Nanobody mutants against the endoribonuclease YoeB from Selenomonas

Target, YoeB: MKVDNIVFTPESKSDLEYWRSIQAWKTMDRIKALIQDTVQNGYGGIGKPEPLKEKRFQGSWSKRINKEHRLIFRIRNNTLEIVSCRTHYGR

Starting nanobody, numbered sequentially along the chain: QVQLVESGGGLVQAGDSLRLSCAASGRTSSLNAMGWFRQAPGKERERVASIFLSGDITDYADSVKGRFTISRDNAKRTLYLQMNTLKPEDTAVYYCAAKRSKEYDYWGQGTQVTVSS

Every structure described here, and every gain, loss or absence of change in binding, is a computational estimate and not a laboratory measurement.

1. The first mutant carries N32→D in CDR1 of the starting nanobody. In the starting design, the side chain of N32 hydrogen-bonds to the backbone of the target's I6. Predicted binding is weaker, so the starting design remains the best design so far. The model does not place D32 reliably, and its new contacts cannot be read. A plausible reason is that a charged carboxylate does not replace the neutral amide well in this setting.

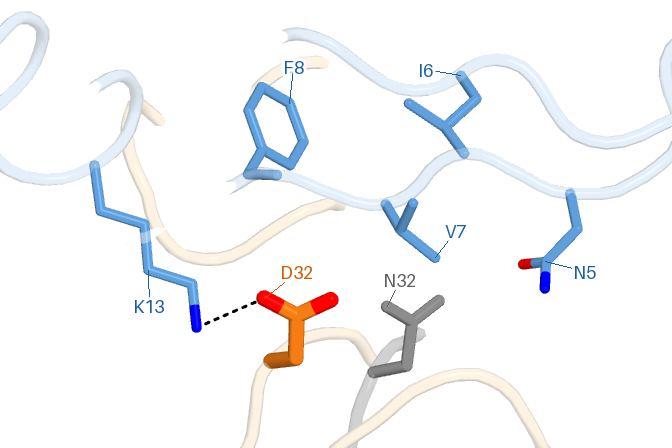
Close-up of N32→D in the nanobody, with the old side chain in gray, the new one in orange and target residues N5, I6, V7, F8 and K13 in blue. Dashes in these pictures mark polar contacts in a single prediction; the text follows the consensus of the predictions, so the two can differ.

2. The second mutant combines D56→F in CDR2 with K102→R in CDR3. In the starting design, D56 makes only slight contact with the target's K32, while the side chain of K102 hydrogen-bonds to the backbone of the target's N77. The double mutant outperforms the starting design in silico and becomes the best design so far. F56 now lies against L16, M28, I31 and K32 of the target. R102 forms a salt bridge with E81, packs against V7 and hydrogen-bonds to N5 through its own backbone. The nanobody also shifts on the target: R47 gains a hydrogen bond to the backbone of D4, and F52 and L53 now pack against F8, while N32 loses its bond to I6. The gain probably reflects a greasy ring meeting a largely greasy patch and an arginine meeting an acid, but the two mutations are not separated.

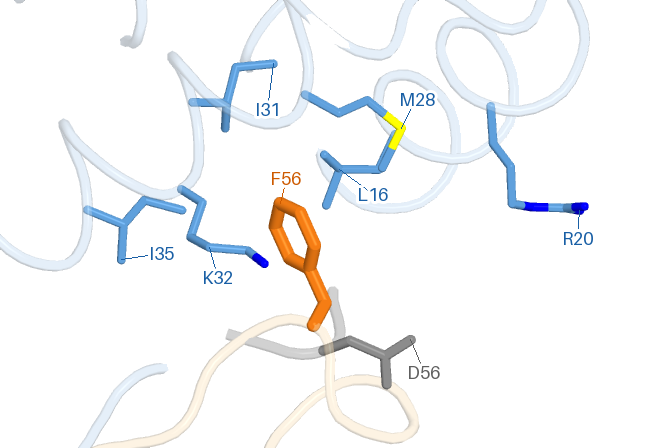
Close-up of D56→F in the nanobody, with target residues L16, R20, M28, I31, K32 and I35.

3. The next mutation is L53→S in CDR2. In the best design so far, L53 packs against the target's F8 and K13. The mutant underperforms in silico and is not carried forward. S53 still touches F8 but no longer reaches K13, and two contacts elsewhere disappear: the hydrogen bond from R47 to the backbone of D4 and the packing of R102 on V7. The likely reason is that serine is too small and polar to fill leucine's place.

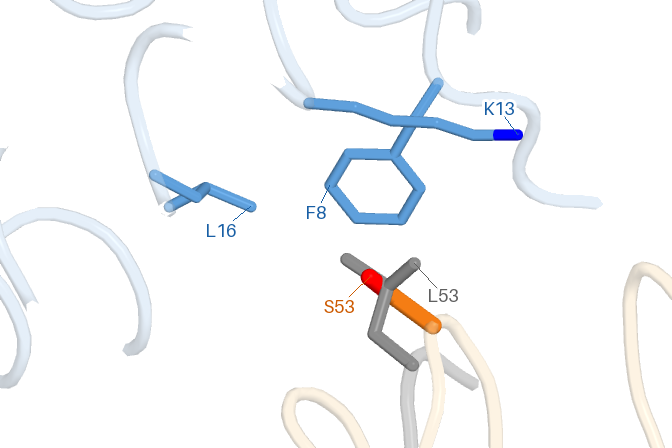
Close-up of L53→S in the nanobody, with target residues F8, K13 and L16.

4. In CDR3, Y104→L replaces an aromatic side chain that only grazes the target's N5. Predicted binding is much weaker, and the best design so far is unchanged. L104 has no dependable position in the model. So slight a contact does not explain so large a loss, and the cause stays open.

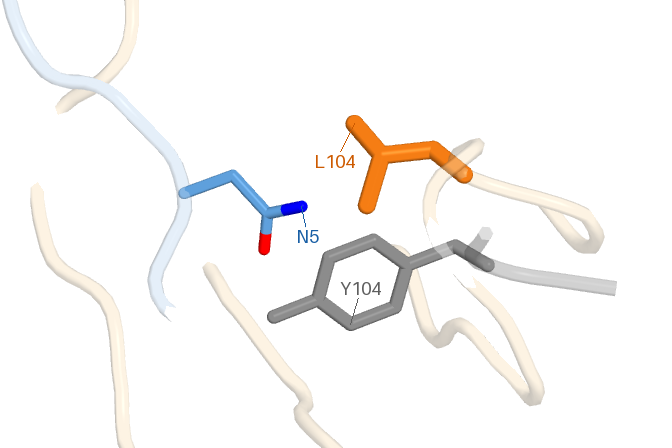
Close-up of Y104→L in the nanobody, with target residue N5.

5. This mutant pairs F52→D with I57→Y, both in CDR2. F52 packs against the target's I6 and F8, and I57 against K32 and I35. The pair is much weaker in predicted binding, and the best design so far stands. Neither new side chain is placed with confidence. A negative charge where F52 met greasy residues is a likely burden, but this mutant alone cannot divide the loss between the two positions.

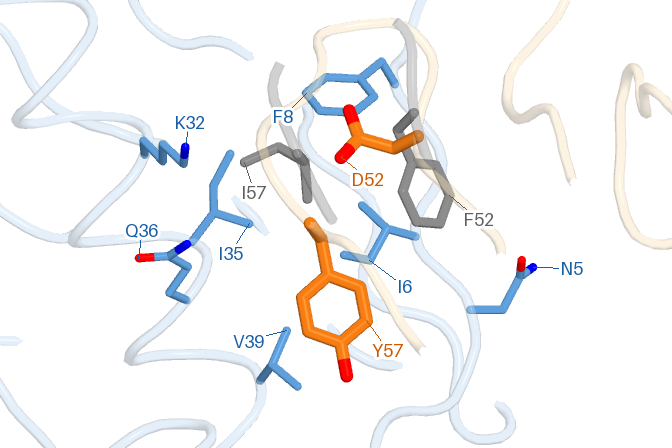
Close-up of I57→Y and F52→D in the nanobody, with target residues N5, I6, F8, K32, I35, Q36 and V39.

6. Here F52→D is made alone, again replacing the ring that packs against the target's I6 and F8. In silico, the mutant falls far below the best design so far, which is kept. D52 cannot be located reliably, but the result shows that this mutation is enough for a large predicted loss without any change at I57. The inferred reason is simple: a charged side chain is poorly suited to greasy neighbours.

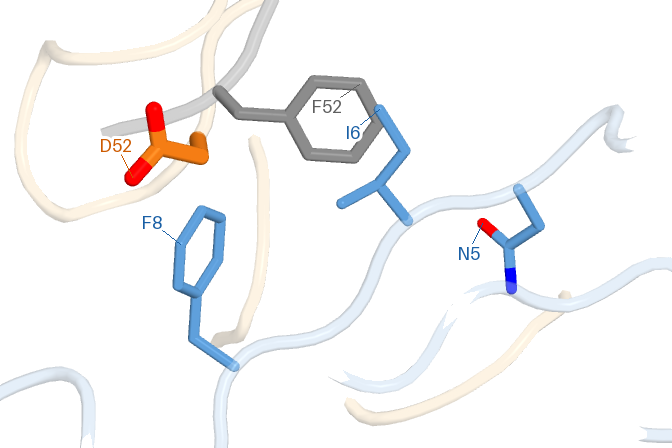
Close-up of F52→D in the nanobody, with target residues N5, I6 and F8.

7. F52→L keeps position 52 greasy but removes the aromatic ring that contacts the target's I6 and F8. Predicted binding is again much weaker, and the mutant is set aside. The model offers no trustworthy pose for L52. Since leucine is also nonpolar, the loss suggests that greasiness alone is not sufficient here and that the aromatic ring matters.

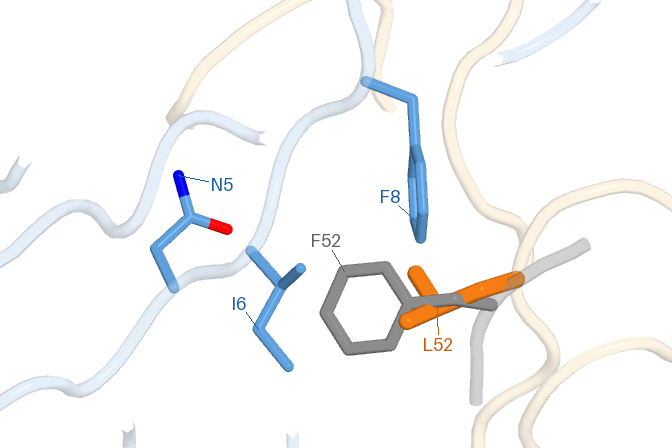
Close-up of F52→L in the nanobody, with target residues N5, I6 and F8.

8. The same F52→L is now joined by Y104→F in CDR3. F52 contacts the target's I6 and F8, and Y104 makes only slight contact with N5. This double mutant also underperforms by a wide margin in silico, leaving the best design so far in place. Neither replacement has a clear position. F52→L already gives a large predicted loss by itself, so the effect of Y104→F cannot be judged, except that it does not rescue the design.

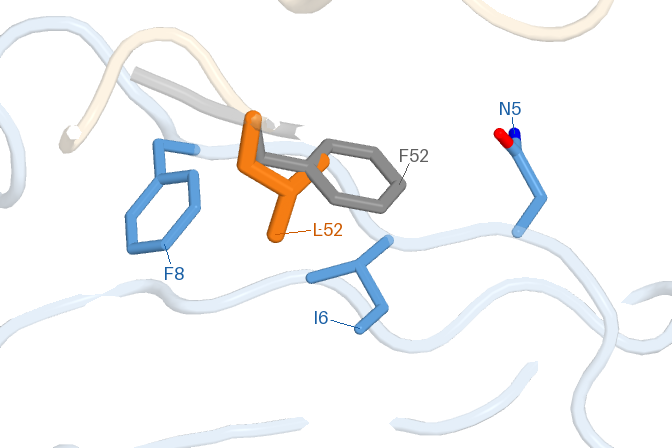
Close-up of F52→L in the nanobody, with target residues N5, I6 and F8.

9. Attention moves to F56→L in CDR2. F56 packs against four target residues, L16, M28, I31 and K32. The mutant has weaker predicted binding and is not adopted. L56 is not confidently placed, so its contacts are unknown. Leucine is greasy but lacks the broad, flat ring, which may be why it serves this patch less well.

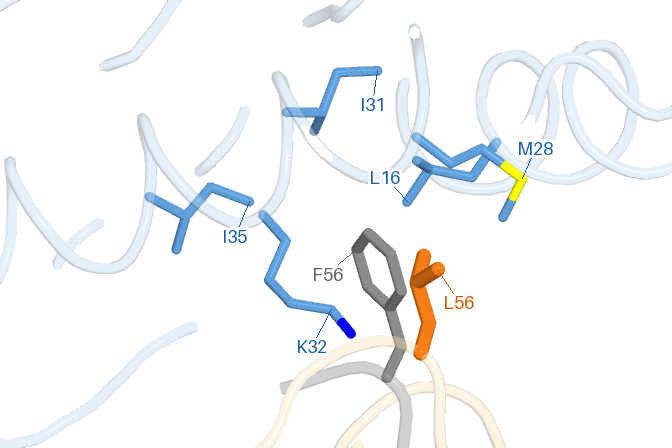
Close-up of F56→L in the nanobody, with target residues L16, M28, I31, K32 and I35.

10. Two neighbours in CDR2 change together: F52→G and L53→V. F52 packs against the target's I6 and F8, and L53 against F8 and K13. The best design so far greatly outperforms this mutant in silico and is retained. No reliable contacts are available for G52 or V53. Glycine leaves no side chain to fill the place of F52, a likely part of the loss, while the share due to L53→V is unresolved.

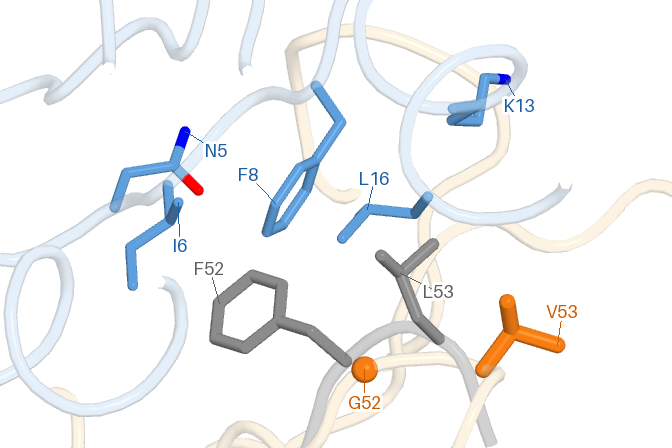
Close-up of L53→V and F52→G, with the variant laid onto the earlier design's pose, and target residues N5, I6, F8, K13 and L16.

11. The next pair is F52→M and I57→V. In the best design so far, F52 packs against the target's I6 and F8, and I57 against K32 and I35. Predicted binding is much weaker, so neither mutation is kept. The model leaves both new side chains uncertain. Methionine is long and greasy but not aromatic, which may matter at position 52, although the pair does not show which mutation costs more.

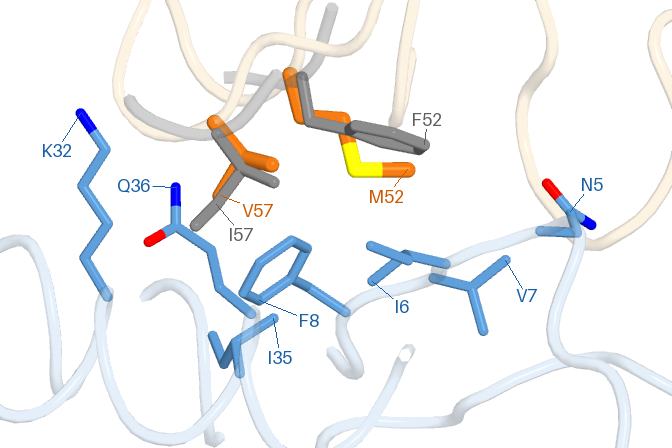
Close-up of I57→V and F52→M in the nanobody, with target residues N5, I6, V7, F8, K32, I35 and Q36.

12. F56→H exchanges one ring for another at the position that packs against the target's L16, M28, I31 and K32. The mutant is weaker in predicted binding, and F56 stays. H56 keeps only a slight contact with K32. The nanobody also shifts, and R102 loses both its packing on V7 and its salt bridge with E81. Histidine's ring is more polar than phenylalanine's, a probable reason for its poorer fit to this greasy patch.

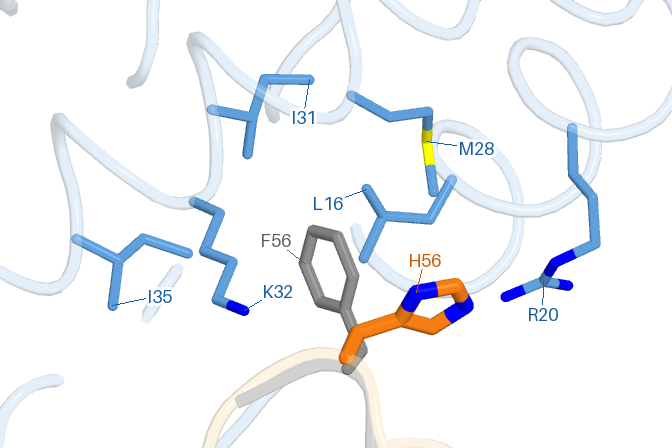
Close-up of F56→H in the nanobody, with target residues L16, R20, M28, I31, K32 and I35.

13. This mutant enlarges two side chains, with L53→F in CDR2 and Y104→W in CDR3. L53 packs against the target's F8 and K13, while Y104 only grazes N5. The double mutant underperforms in silico, and the best design so far remains. F53 keeps both of its partners and adds L16, and W104 still touches N5 only slightly, but F56 loses its packing on I31. The extra bulk may disturb that neighbouring contact, though the source of the loss is not isolated.

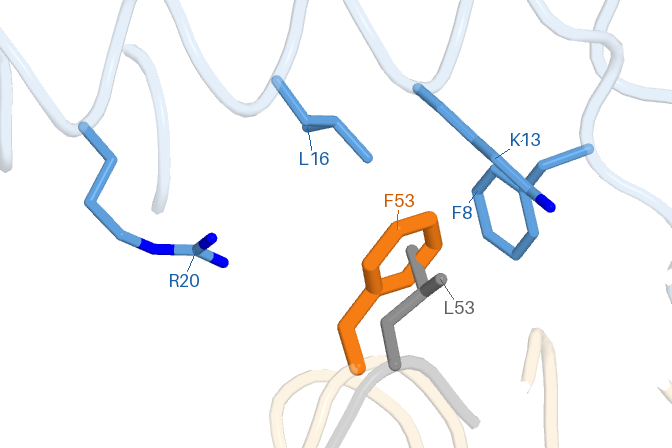
Close-up of L53→F in the nanobody, with target residues F8, K13, L16 and R20.

14. F56→R places a long, positively charged side chain where F56 packs against the target's L16, M28, I31 and K32. Predicted binding is much weaker, and the mutation is dropped. R56 has no dependable pose. The likely difficulty is a positive charge close to greasy residues and to K32, which is itself positive.

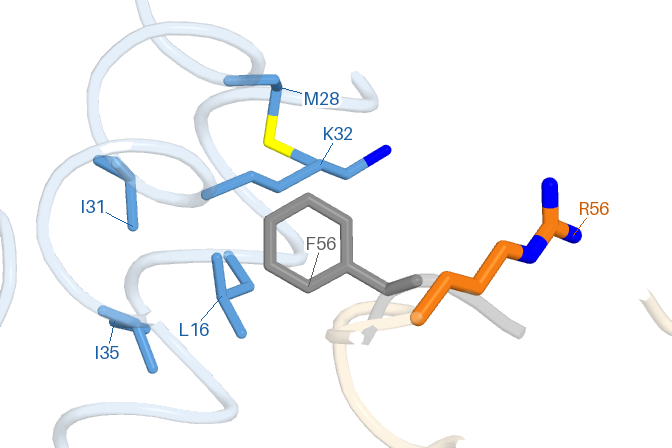
Close-up of F56→R in the nanobody, with target residues L16, M28, I31, K32 and I35.

15. N32→D in CDR1 is combined with I57→G in CDR2. In the best design so far, N32 touches the target's K13 only slightly, and I57 packs against K32 and I35. The pair is much weaker in silico and is not carried forward. Neither residue is placed with confidence. Glycine removes the greasy side chain of I57, a possible cause, but the pair by itself does not separate the two mutations.

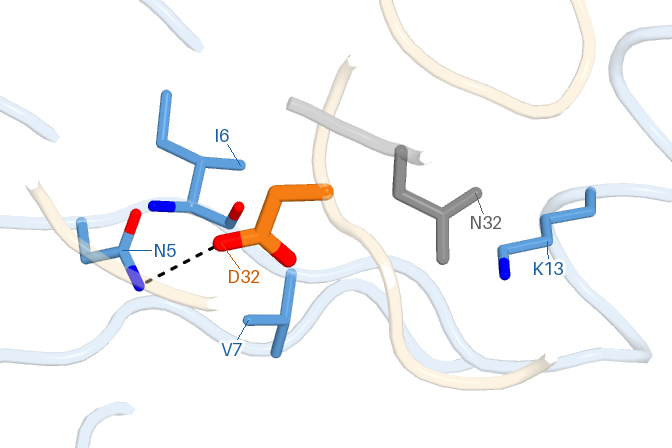
Close-up of N32→D in the nanobody, with target residues N5, I6, V7 and K13.

16. N32→D is now made alone in the best design so far, where N32 has only its slight contact with the target's K13. Predicted binding is much stronger, and this mutant becomes the best design so far. D32 forms a salt bridge with K13, and this pairing of opposite charges is the likely reason. The same mutation weakened the starting design, so its predicted value depends on how the nanobody sits. The result also points to I57→G as the burden in the preceding pair.

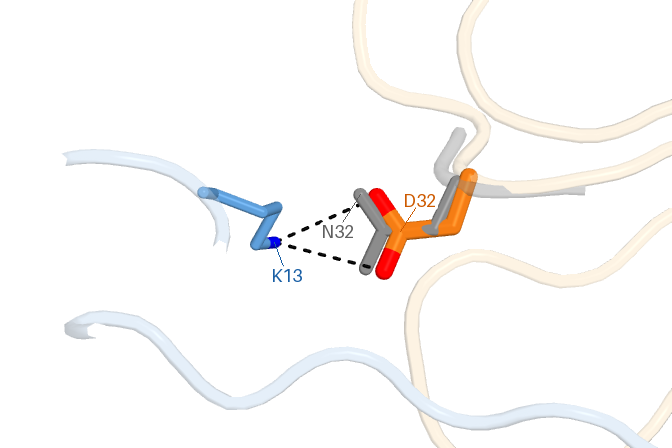
Close-up of N32→D in the nanobody, with target residue K13.

17. F52→Y adds a hydroxyl group to the ring that packs against the target's I6 and F8. The mutant outperforms its predecessor in silico and is taken as the best design so far. Y52 keeps both packing contacts, and its side chain gains a hydrogen bond to the backbone of I6. The added polar contact, with the ring retained, plausibly accounts for the improvement.

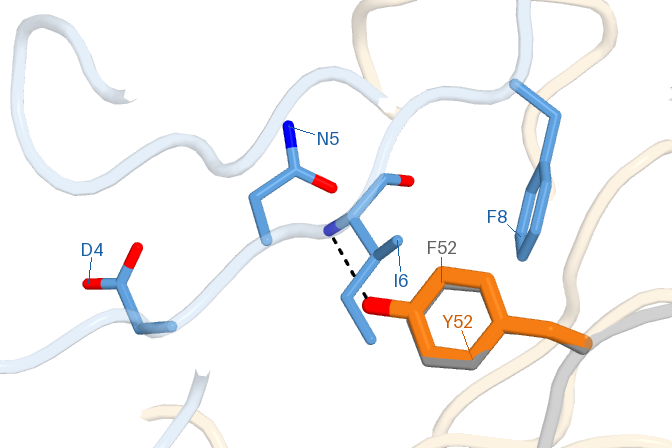
Close-up of F52→Y in the nanobody, with target residues D4, N5, I6 and F8.

18. The last mutant carries I57→V, a small trimming of the side chain that packs against the target's K32 and I35. Predicted binding is essentially unchanged, and I57 is kept. V57 still packs against I35 but no longer against K32. The two side chains are similar in shape and greasiness, which fits the neutral result.

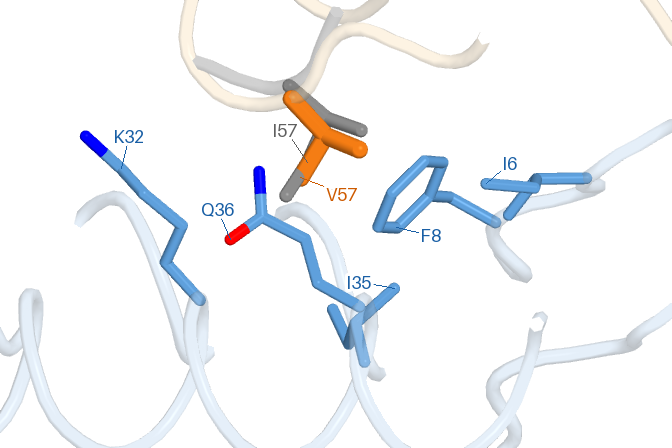
Close-up of I57→V in the nanobody, with target residues I6, F8, K32, I35 and Q36.

The best design overall is the mutant of paragraph 17, which carries N32→D, F52→Y, D56→F and K102→R and has much stronger predicted binding than the starting nanobody.

Final nanobody: QVQLVESGGGLVQAGDSLRLSCAASGRTSSLDAMGWFRQAPGKERERVASIYLSGFITDYADSVKGRFTISRDNAKRTLYLQMNTLKPEDTAVYYCAAKRSREYDYWGQGTQVTVSS

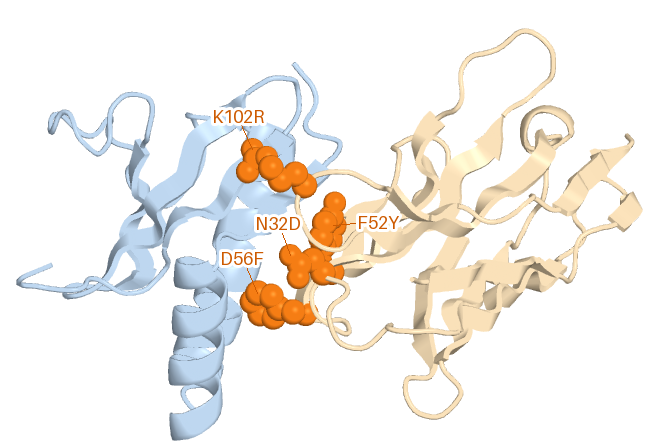
The whole final complex, with the target in pale blue, the nanobody in pale orange and the side chains that differ from the start as orange spheres.

For this face of YoeB, the predictions favor a nanobody whose CDR2 supplies most of the greasy contact. Position 52 needs an aromatic ring against the target's I6 and F8, and tyrosine, which also bonds to the I6 backbone, is preferred to phenylalanine. Aspartate and leucine are each costly there, and glycine and methionine fare badly in pairs. Position 56 favors phenylalanine over leucine, histidine or arginine for the patch formed by L16, M28, I31 and K32. Leucine suits position 53 better than serine, while larger or slightly smaller greasy residues were tested only in pairs. Position 57 accepts isoleucine or valine, but probably not glycine.

Charge helps where it meets its opposite. Aspartate at position 32 is favored once it can reach K13, and arginine at position 102 pairs with E81, although its benefit was never separated from that of F56. The unchanged D62, R47 and K99 also contribute modelled polar contacts, to K2, to D4, and to N5 and I6. Y104 is best left alone: leucine there is predicted to be very costly, for reasons the contacts do not show. Above all, the predictions advise against putting charge into the greasy CDR2 contacts or giving up the ring at position 52.